# Designing an antibody against a SPOR domain-containing protein

The target, a SPOR domain-containing protein from a Gammaproteobacteria bacterium: MVGLPSGWVVRVGVFQIPENAKKRRSLLDENGFNVNLEETKLNGKTAIRVFLGPFSTEEEAERMKARAVMVTNDKAFVARYP

The starting antibody Fv, numbered sequentially along each chain: VH: QVQLVQSGAEVKKPGSSVKVSCKASGGIRNFGRTSWVRQAPGQGLEWMGWIAPFPRKKNYAQKFQGRVIITADESSNTAYMELNSLKSEDTAVYYCAKKKRERDDDTLFYSGSPLAIWGQGTMVTVSS VL: DIVLTQTPLSLPVSLGDQASISCRSSQSLVDSSGDVSQHWYLQKPGQSPKLLIYKASNRASGVPDRFSGSGSGTDFTLKISRVEAEDLGVYFCSQKNSGRMTTFGAGTKLELK

The predicted pose of the binder on its target:
């Protein structure tokens, strides 16, 4: 198994219901984004984080964030990965 | 709802190229992949490839790899399909098509969603 | 690649007949999440294809209830309970697998005897 490289990501949601994470992924994939899922915790319960990237620069991540917000009509956040 | 309007019919000689345009209007025009499908006279539908808007990812059917170039111009909401080294068997109607977006109803929008929006088609005739 | 085999390729009918069109896939069209990627299109003479049935059994908007789709896995059927003149044309079975190309069956021409 090959892990993702370090870099910049765009976090596009955290979902406790797996079907909602799948819908978010499908919507973003249709628009050409490279979408990743990872298990995480939300209020102590298992959840799925959906994110884009990693990107090599923060500038690239900020551009992708703007386009992701346009597609999802929802908040997104640039962060370091891991 | 998005509407797709294609460029007019073309008559081409063997060995030349054709570039068909597909302009999206209404609705969310820069959303989702634009797919290209052709149909030779009296024949079935043949998928050629697609282009996505963000980033501009492309996927071509193997049969057309090396001959087809699919591009898009975001500012004009127009996608293009260019087919090079034309032969008589490339005579066909060329369609652009898209998945339908419904923000309030995700039942039609998943990885396997159908192509629900089609252009009117562009007849390309390749003859000497 | 997924192969879709439609039968029959030509279906002559009289108006008012029932009609049935089969589509068999070389691979399951239900993914690991249970999503169905099988669809039906109708192309009337001189027109673009129009979505008729999506996800095997769901009628697209404006499609009359004389059209019904059924099936799962590899075998899918489109039925018309009472053929009308506007139903004449070519019916295409299609699939989209995740991250890959769209595939169409060869088509079934519904035509008058």
């Amino acid at each position: 198994m090959v892990g993702l490289p370090s870099g910049w990501v765009v976090r596009v949601g955290v979902f406790q219901i797996p079907e909602n994470a799948k819908k978010r992924r499908s919507l973003l994939d249709e628009n050409g984004f490279n979408v990743n899922l990872e298990e995480t915790k939300l209020n102590g319960k298992t959840a799925i984080r959906v994110f884009l990237g990693p990107f090599s620069t923060e500038e690239e991540a900020e551009r992708m964030k703007a386009r992701a917000v346009m597609v999802t009509n929802d908040k997104a956040f640039v962060a370091r990965y891991p | 709802q998005v509407q797709l309007v294609q460029s007019g019919a073309e008559v081409k000689k063997p060995g030349s190229s054709v570039k068909v345009s597909c302009k999206a209007s209404g609705g969310i025009r820069n959303f989702g992949r634009t797919s290209w499908v052709r149909q030779a006279p009296g024949q079935g539908l043949e998928w050629m490839g697609w282009i996505a808007p963000f980033p501009r990812k492309k996927n071509y059917a193997q049969k057309f790899q090396g001959r087809v170039i699919i591009t898009a111009d975001e500012s004009s909401n127009t996608a293009y399909m260019e087919l090079n080294s034309l032969k008589s068997e490339d005579t066909a109607v060329y369609y652009c098509a898209k998945k339908k977006r419904e923000r309030d109803d995700d039942t039609l929008f998943y990885s396997g969603s159908p192509l629900a929006i089609w252009g009117q088609g562009t007849m390309v005739t390749v003859s000497s | 690649d997924i192969v879709l085999t439609q039968t029959p390729l030509s279906l002559p009918v009289s108006l008012g007949d029932q009609a049935s069109i089969s589509c068999r896939s070389s691979q399951s069209l239900v993914d690991s999440s249970g999503d169905v990627s099988q669809h039906w299109y109708l192309q009337k003479p001189g027109q673009s294809p129009k979505l008729l049935i999506y996800k095997a059994s769901n009628r697209a908007s404006g499609v009359p209830d004389r059209f019904s789709g059924s099936g799962s896995g590899t075998d899918f059927t489109l039925k018309i309970s009472r053929v009308e003149a506007e139903d004449l044309g070519v019916y295409f079975c299609s699939q989209k697998n995740s991250g890959r190309m769209t595939t169409f069956g060869a088509g079934t021409k519904l035509e008058l005897k």

All structures and binding outcomes here are computational estimates, and none has been measured.

## Trial 1

Problem: What follows from arginine in place of heavy Phe31, isoleucine in place of heavy Phe54, leucine in place of heavy Phe109 and aspartate in place of light Ser33?

Solution: Binding is predicted to diminish sharply, so the starting design remains the incumbent. The three rings, one per heavy CDR, cover target Leu27, Phe33 and their neighbours, while light Ser33 hydrogen-bonds to target Lys22. The variant has no reliable bound model, perhaps because too much hydrophobic contact goes at once.

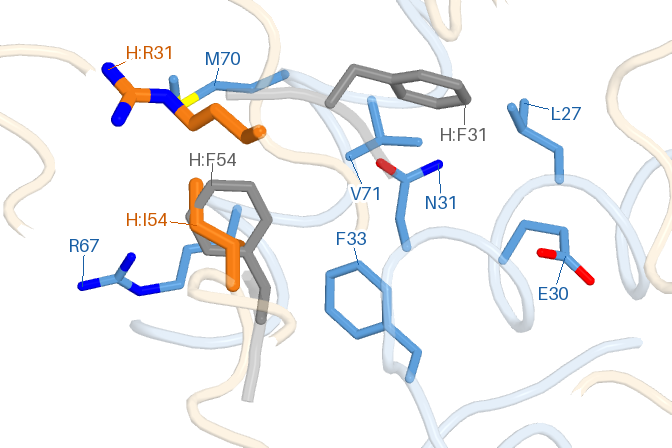
Heavy Ile54 and Arg31 near target Leu27, Phe33 and Arg67, with old side chains gray, new ones orange and target residues blue. In every panel, a dashed line is a polar contact in that particular model; the text goes by what most predictions agree on, which may be fewer bonds.

## Trial 2

Problem: What about isoleucine in place of both heavy Phe31 and Phe54, threonine in place of heavy Pro55 and arginine in place of light Ser32?

Solution: These mutations are expected to enhance affinity, and all four enter the incumbent. In CDR-H2, Ile54 keeps the ring's contacts with target Phe33 and Arg67, reaches Val71 and gains a backbone hydrogen bond to Arg67. Thr55 still lies against target Gly32 and Phe33 but, unlike proline, can donate hydrogen bonds, and it bonds to the Asn31 backbone. Heavy Ile31 only grazes the target, and light position 32 has no lasting contact before or after.

The pose shifts, bringing heavy Ala52 against target Asn31 and costing the heavy Glu74 salt bridge and light Ser33 hydrogen bond. A closer CDR-H2 fit plausibly explains the gain, though no mutation is isolated.

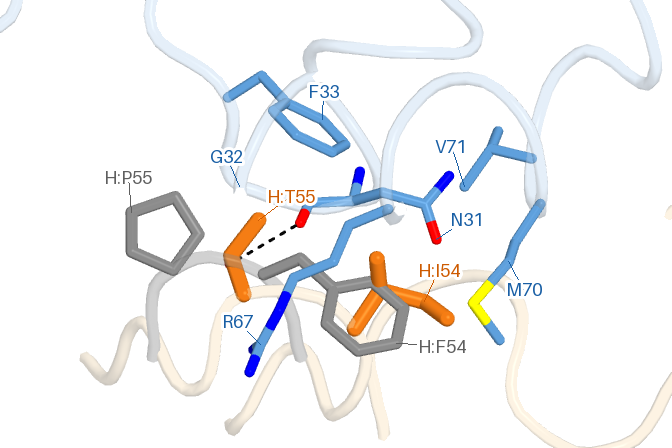
Heavy Ile54 and Thr55 with target Asn31, Phe33, Arg67 and Val71.

## Trial 3

Problem: How does glycine in place of heavy Ala52 fare alongside tyrosine in place of light Arg100?

Solution: The pair is predicted to be strongly deleterious and is dropped. Glycine removes the methyl group resting on target Asn31 and may loosen CDR-H2. Light Arg100, in CDR-L3, has no consistent partner here, but its replacement could still matter.

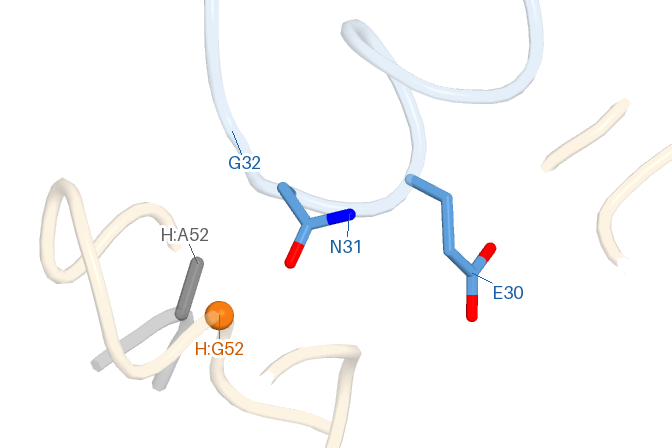
Heavy Gly52 beside target Glu30, Asn31 and Gly32.

## Trial 4

Problem: What happens with leucine in place of heavy Gly32 and glutamate in place of heavy Lys99?

Solution: Affinity is expected to fall steeply, and the incumbent stays. Heavy Gly32 hydrogen-bonds through its backbone to target Asn31, where a side chain may not fit. Lys99, in CDR-H3, forms a salt bridge with target Glu30, which glutamate would probably repel.

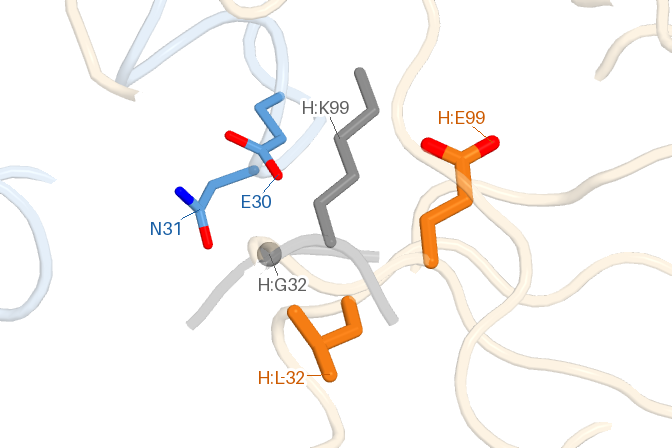
Heavy Leu32 and Glu99 with target Glu30 and Asn31.

## Trial 5

Problem: Can the heavy chain take leucine in place of Gly32, arginine in place of Ala52, threonine in place of Ile54 and glycine in place of Lys99?

Solution: The set is predicted to diminish binding greatly and is discarded. No dependable complex emerges. Leucine and arginine may crowd target Asn31, threonine offers Phe33 and Val71 less hydrophobic surface, and glycine cannot pair with Glu30.

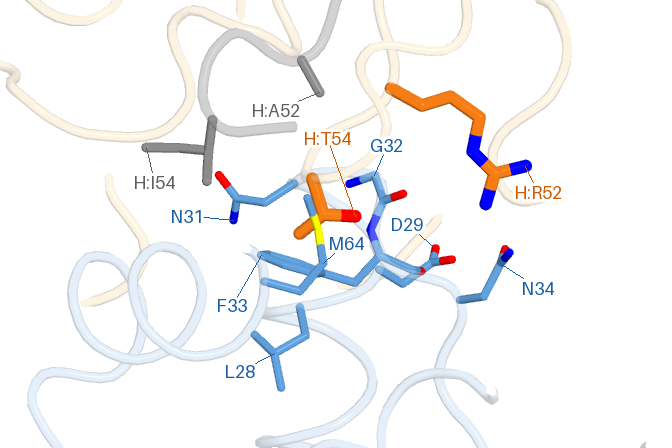
Heavy Thr54 and Arg52, laid onto the earlier pose, near target Asn31 and Phe33.

## Trial 6

Problem: Within CDR-H1, what comes of methionine in place of heavy Ile31 and valine in place of heavy Gly32?

Solution: A large reduction in affinity is expected, so neither is kept. Ile31 only brushes target Leu27, Asn31, Met70 and Val71, and methionine is also hydrophobic. The likelier cause is valine, whose branch could disturb the backbone bond to target Asn31.

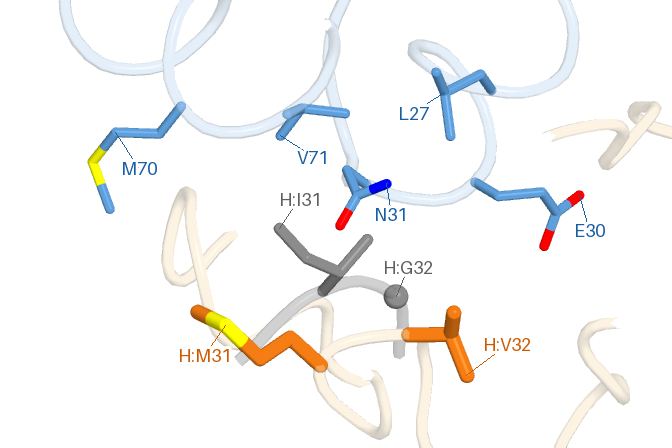
Heavy Met31 and Val32 near target Leu27, Asn31 and Val71.

## Trial 7

Problem: What is the effect of leucine in place of heavy Ala52, with tyrosine in place of light Arg100?

Solution: The prediction is strongly deleterious, leaving the incumbent unchanged. The space beside target Asn31 may suit alanine better than anything larger or smaller. However, trial 3 shares the light tyrosine, which could account for both results.

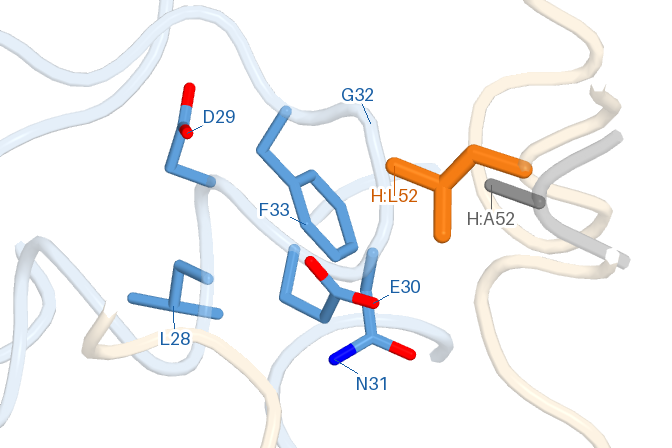
Heavy Leu52, laid onto the earlier pose, beside target Glu30, Asn31 and Gly32.

## Trial 8

Problem: What results from arginine in place of heavy Gly32, valine in place of heavy Ile54, glycine in place of heavy Lys57 and aspartate in place of light Arg100?

Solution: Binding is predicted to diminish markedly, and none carries forward. Arginine adds bulk by target Asn31, valine shortens the reach toward Phe33 and Val71, and glycine removes the lysine lying against target Gly32. Light aspartate adds negative charge against a site with acidic residues. With no trustworthy pose, these remain inferences.

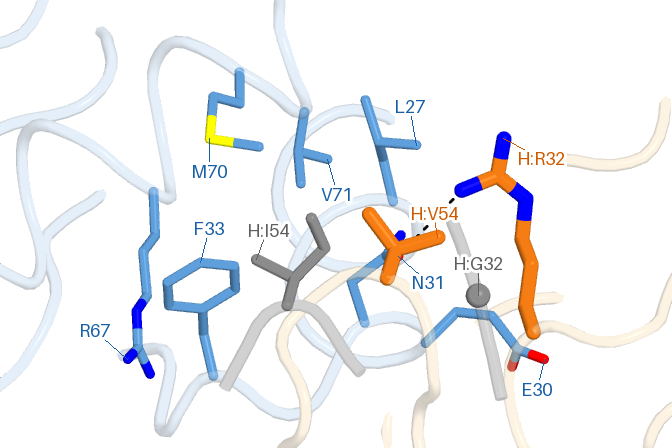
Heavy Val54 and Arg32 with target Asn31, Phe33 and Val71.

## Trial 9

Problem: How does CDR-H2 respond to glutamine in place of heavy Ile54 and histidine in place of heavy Thr55?

Solution: The pair is expected to reduce affinity severely and is set aside. Glutamine brings a polar amide to the hydrophobic patch at target Phe33 and Val71. Histidine may be too large to reproduce threonine's bond to the Asn31 backbone.

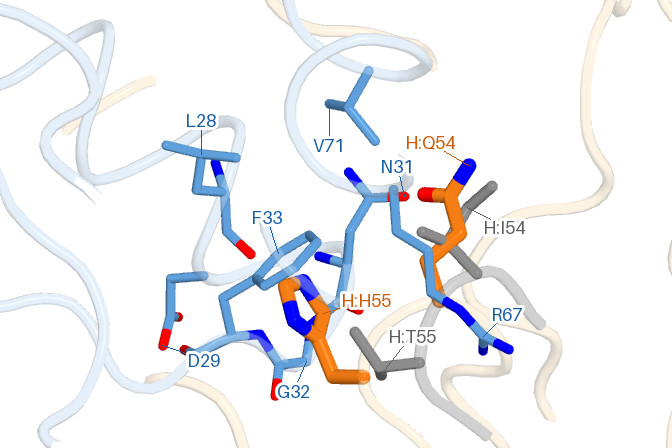
Heavy His55 and Gln54, laid onto the earlier pose, near target Asn31, Phe33 and Val71.

## Trial 10

Problem: What about glycine in place of heavy Arg56 and isoleucine in place of heavy Arg101?

Solution: Together they are predicted to boost binding, and both join the incumbent. Arg56, in CDR-H2, sits near target Arg67, so glycine probably relieves repulsion while making no lasting contact itself. In CDR-H3, Arg101 skims target Leu27 and Val71, and isoleucine touches Leu27 and Glu30 just as lightly. Elsewhere, heavy Ile54 gains contact with target Asn31, and heavy Arg103 hydrogen-bonds to the Met70 backbone. The two mutations' contributions cannot be separated.

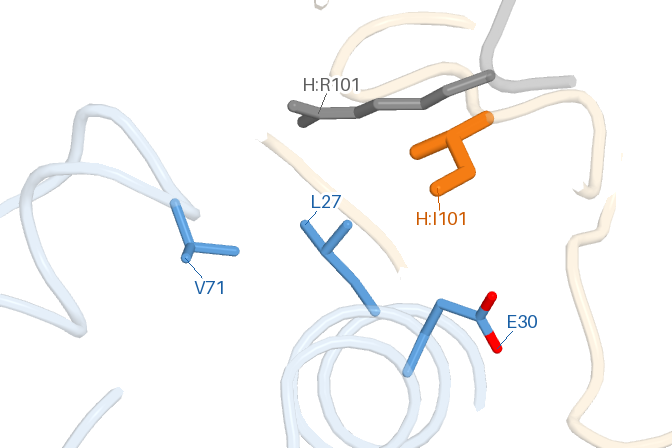
Heavy Ile101 with target Leu27, Glu30 and Val71.

## Trial 11

Problem: What follows from asparagine in place of heavy Gly32 and serine in place of heavy Asp105?

Solution: Expected affinity drops sharply, so the incumbent holds. Asp105, in CDR-H3, has only a marginal contact with target Lys23. Suspicion falls more on position 32, where even a modest polar side chain may upset the approach to target Asn31.

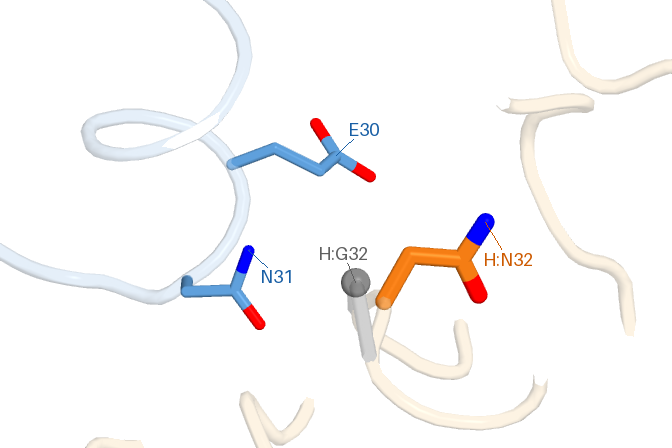
Heavy Asn32, laid onto the earlier pose, beside target Glu30 and Asn31.

## Trial 12

Problem: What happens with aspartate in place of heavy Ile54, tyrosine in place of heavy Thr55, glutamate in place of light Ser33 and threonine in place of light Arg100?

Solution: The combination is predicted to be highly deleterious and is dropped. Aspartate puts charge against target Phe33 and Val71, and tyrosine may crowd the loop at target Gly32. Light Arg100 now forms a salt bridge with target Asp29, which threonine cannot. Light Ser33 only grazes target Lys22, and any attraction from glutamate appears insufficient.

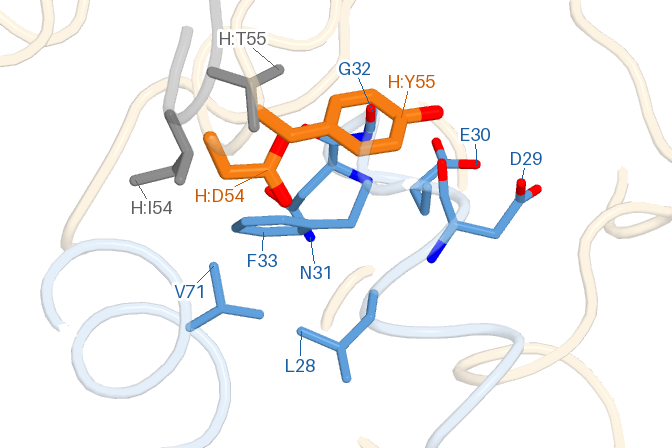
Heavy Asp54 and Tyr55, laid onto the earlier pose, near target Gly32, Phe33 and Val71.

## Trial 13

Problem: Can the heavy chain accept arginine in place of Gly32, glutamine in place of Ala52, histidine in place of Thr55 and lysine in place of Ser111?

Solution: Binding is predicted to diminish heavily, and the incumbent remains. The first three enlarge small residues around target Asn31, which suggests crowding. Ser111 lightly touches target Ser26 and Asp29, but no convincing model shows whether lysine pairs with that acid.

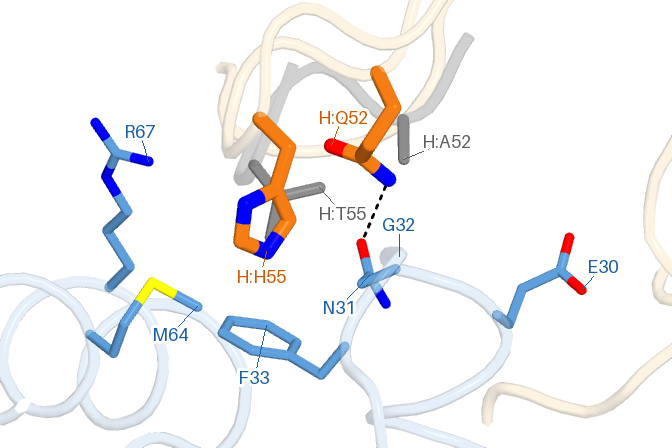
Heavy His55 and Gln52 with target Asn31, Gly32 and Phe33.

## Trial 14

Problem: In CDR-H3, what comes of tyrosine in place of heavy Leu108 and tryptophan in place of heavy Tyr110?

Solution: The exchange is predicted to be about neutral and is not adopted. Tyr108 rests against target Lys23, where leucine has no steady partner. Trp110 loses tyrosine's hydrogen bond to target Glu19 and its contact with Lys22, merely brushing Ser26. Gain and loss may cancel.

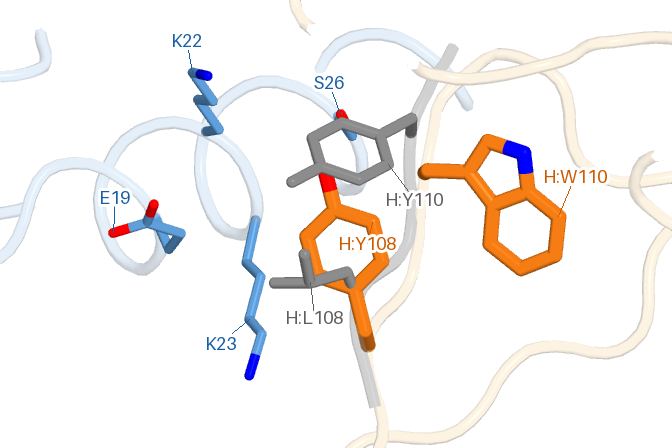
Heavy Trp110 and Tyr108 with target Glu19, Lys22, Lys23 and Ser26.

## Trial 15

Problem: What results from isoleucine in place of heavy Arg33, serine in place of heavy Thr55, histidine in place of heavy Phe109 and asparagine in place of light Lys96?

Solution: These are expected to reduce affinity greatly, and none is retained. Isoleucine cannot supply Arg33's salt bridge to target Asp29 or its side-chain hydrogen bonds to the Asp29 and Glu30 backbone. Serine loses a methyl near target Phe33, and histidine is more polar against Leu27. Light Lys96 has no regular target contact.

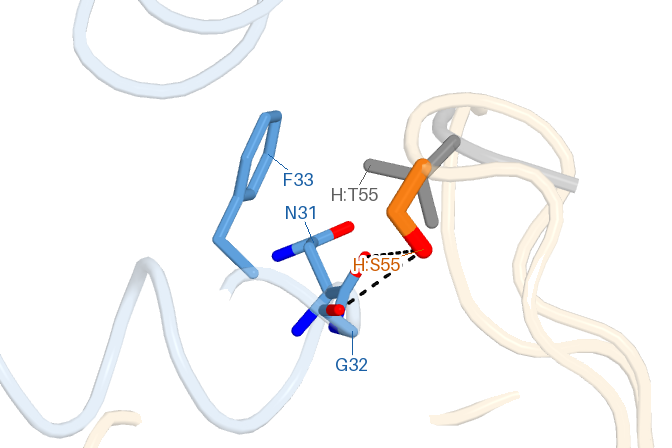
Heavy Ser55 beside target Asn31, Gly32 and Phe33.

## Trial 16

Problem: How does the heavy chain fare with phenylalanine in place of Ala52, serine in place of Thr55, glutamate in place of Thr107 and histidine in place of Phe109?

Solution: A strongly deleterious effect is predicted, so the incumbent stands. A ring at position 52 may collide with target Asn31, while Thr107 has no lasting contact to lose. Ser55 and His109 recur from trial 15, so weaker packing on target Phe33 or Leu27 could underlie both outcomes.

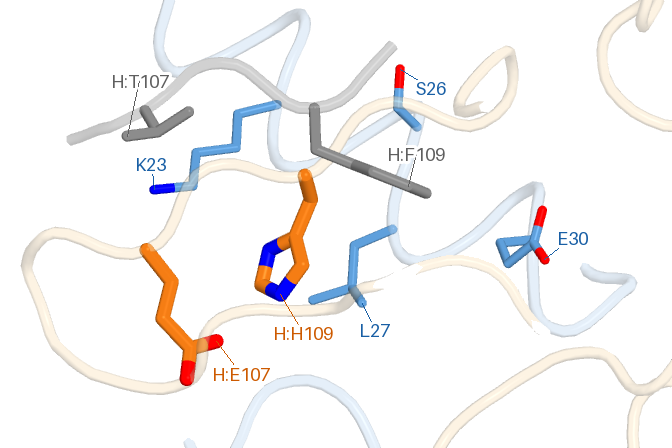
Heavy His109 and Glu107, laid onto the earlier pose, near target Lys23, Ser26, Leu27 and Glu30.

## Trial 17

Problem: What about asparagine in place of heavy Ile31, glutamine in place of heavy Gly32, tryptophan in place of heavy Asp106 and glutamate in place of light Ser33?

Solution: Predicted binding diminishes steeply, and the mutations are discarded. Ile31 now sits against target Val71, which polar asparagine would suit poorly, and glutamine may obstruct the backbone bond to target Asn31. Heavy Asp106 and light Ser33 only graze target Lys23 and Lys22, respectively, so their contacts explain little.

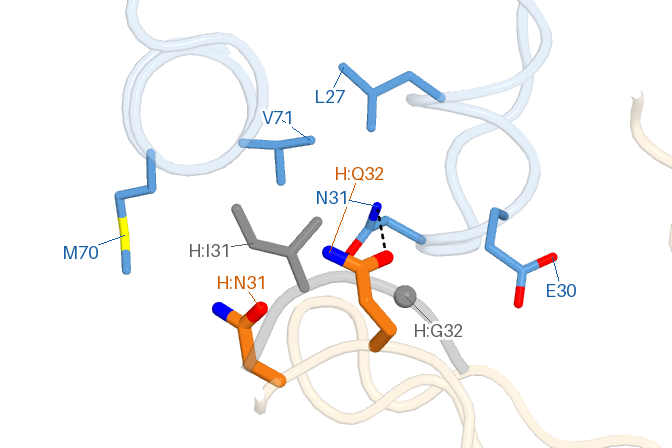
Heavy Asn31 and Gln32 near target Leu27, Asn31 and Val71.

## The resulting design

The best design is the incumbent from trial 10: VH: QVQLVQSGAEVKKPGSSVKVSCKASGGIRNIGRTSWVRQAPGQGLEWMGWIAPITGKKNYAQKFQGRVIITADESSNTAYMELNSLKSEDTAVYYCAKKKIERDDDTLFYSGSPLAIWGQGTMVTVSS VL: DIVLTQTPLSLPVSLGDQASISCRSSQSLVDRSGDVSQHWYLQKPGQSPKLLIYKASNRASGVPDRFSGSGSGTDFTLKISRVEAEDLGVYFCSQKNSGRMTTFGAGTKLELK

It carries heavy Ile31, Ile54, Thr55, Gly56 and Ile101, plus light Arg32. Its predicted binding is far better than the start's, with moderate confidence in the modelled interface.

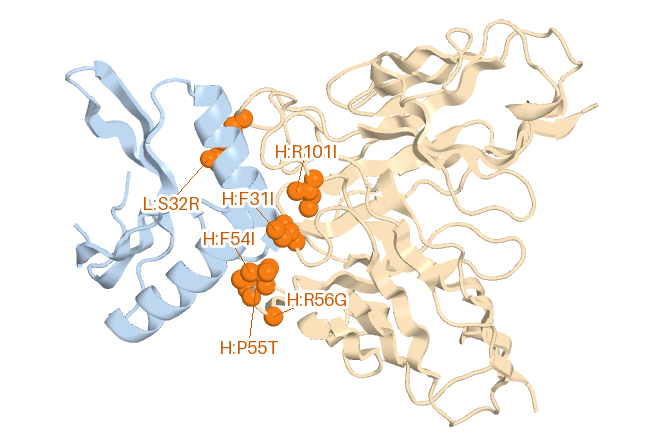
The final complex, with the target pale blue, the binder pale orange and side chains that differ from the start as orange spheres.

## What the predictions favor

The interface centres on the target's helix end and loop, from Asp29 to Phe33. The predictions favor positive partners for its acids: heavy Arg33 and light Arg100 for Asp29, and heavy Lys99 for Glu30. Around target Asn31 they favor small residues, namely heavy Gly32, Ala52 and Thr55. Every variant replacing heavy Gly32 is predicted to bind far worse, although that mutation never comes alone.

Hydrophobic side chains suit the flanks, with heavy Ile54 on target Phe33 and Val71, heavy Ile31 on Val71 and heavy Phe109 on Leu27. At the edges, heavy Tyr110 bonds to target Glu19, heavy Arg103 reaches the Met70 and Val71 backbone, and framework heavy Glu74 again pairs with Arg67.

The predictions argue against bulk around target Asn31, polar replacements on the hydrophobic patches, and like charges facing Glu30 or Arg67. Because every trial combines mutations, these preferences are inferred from patterns across variants.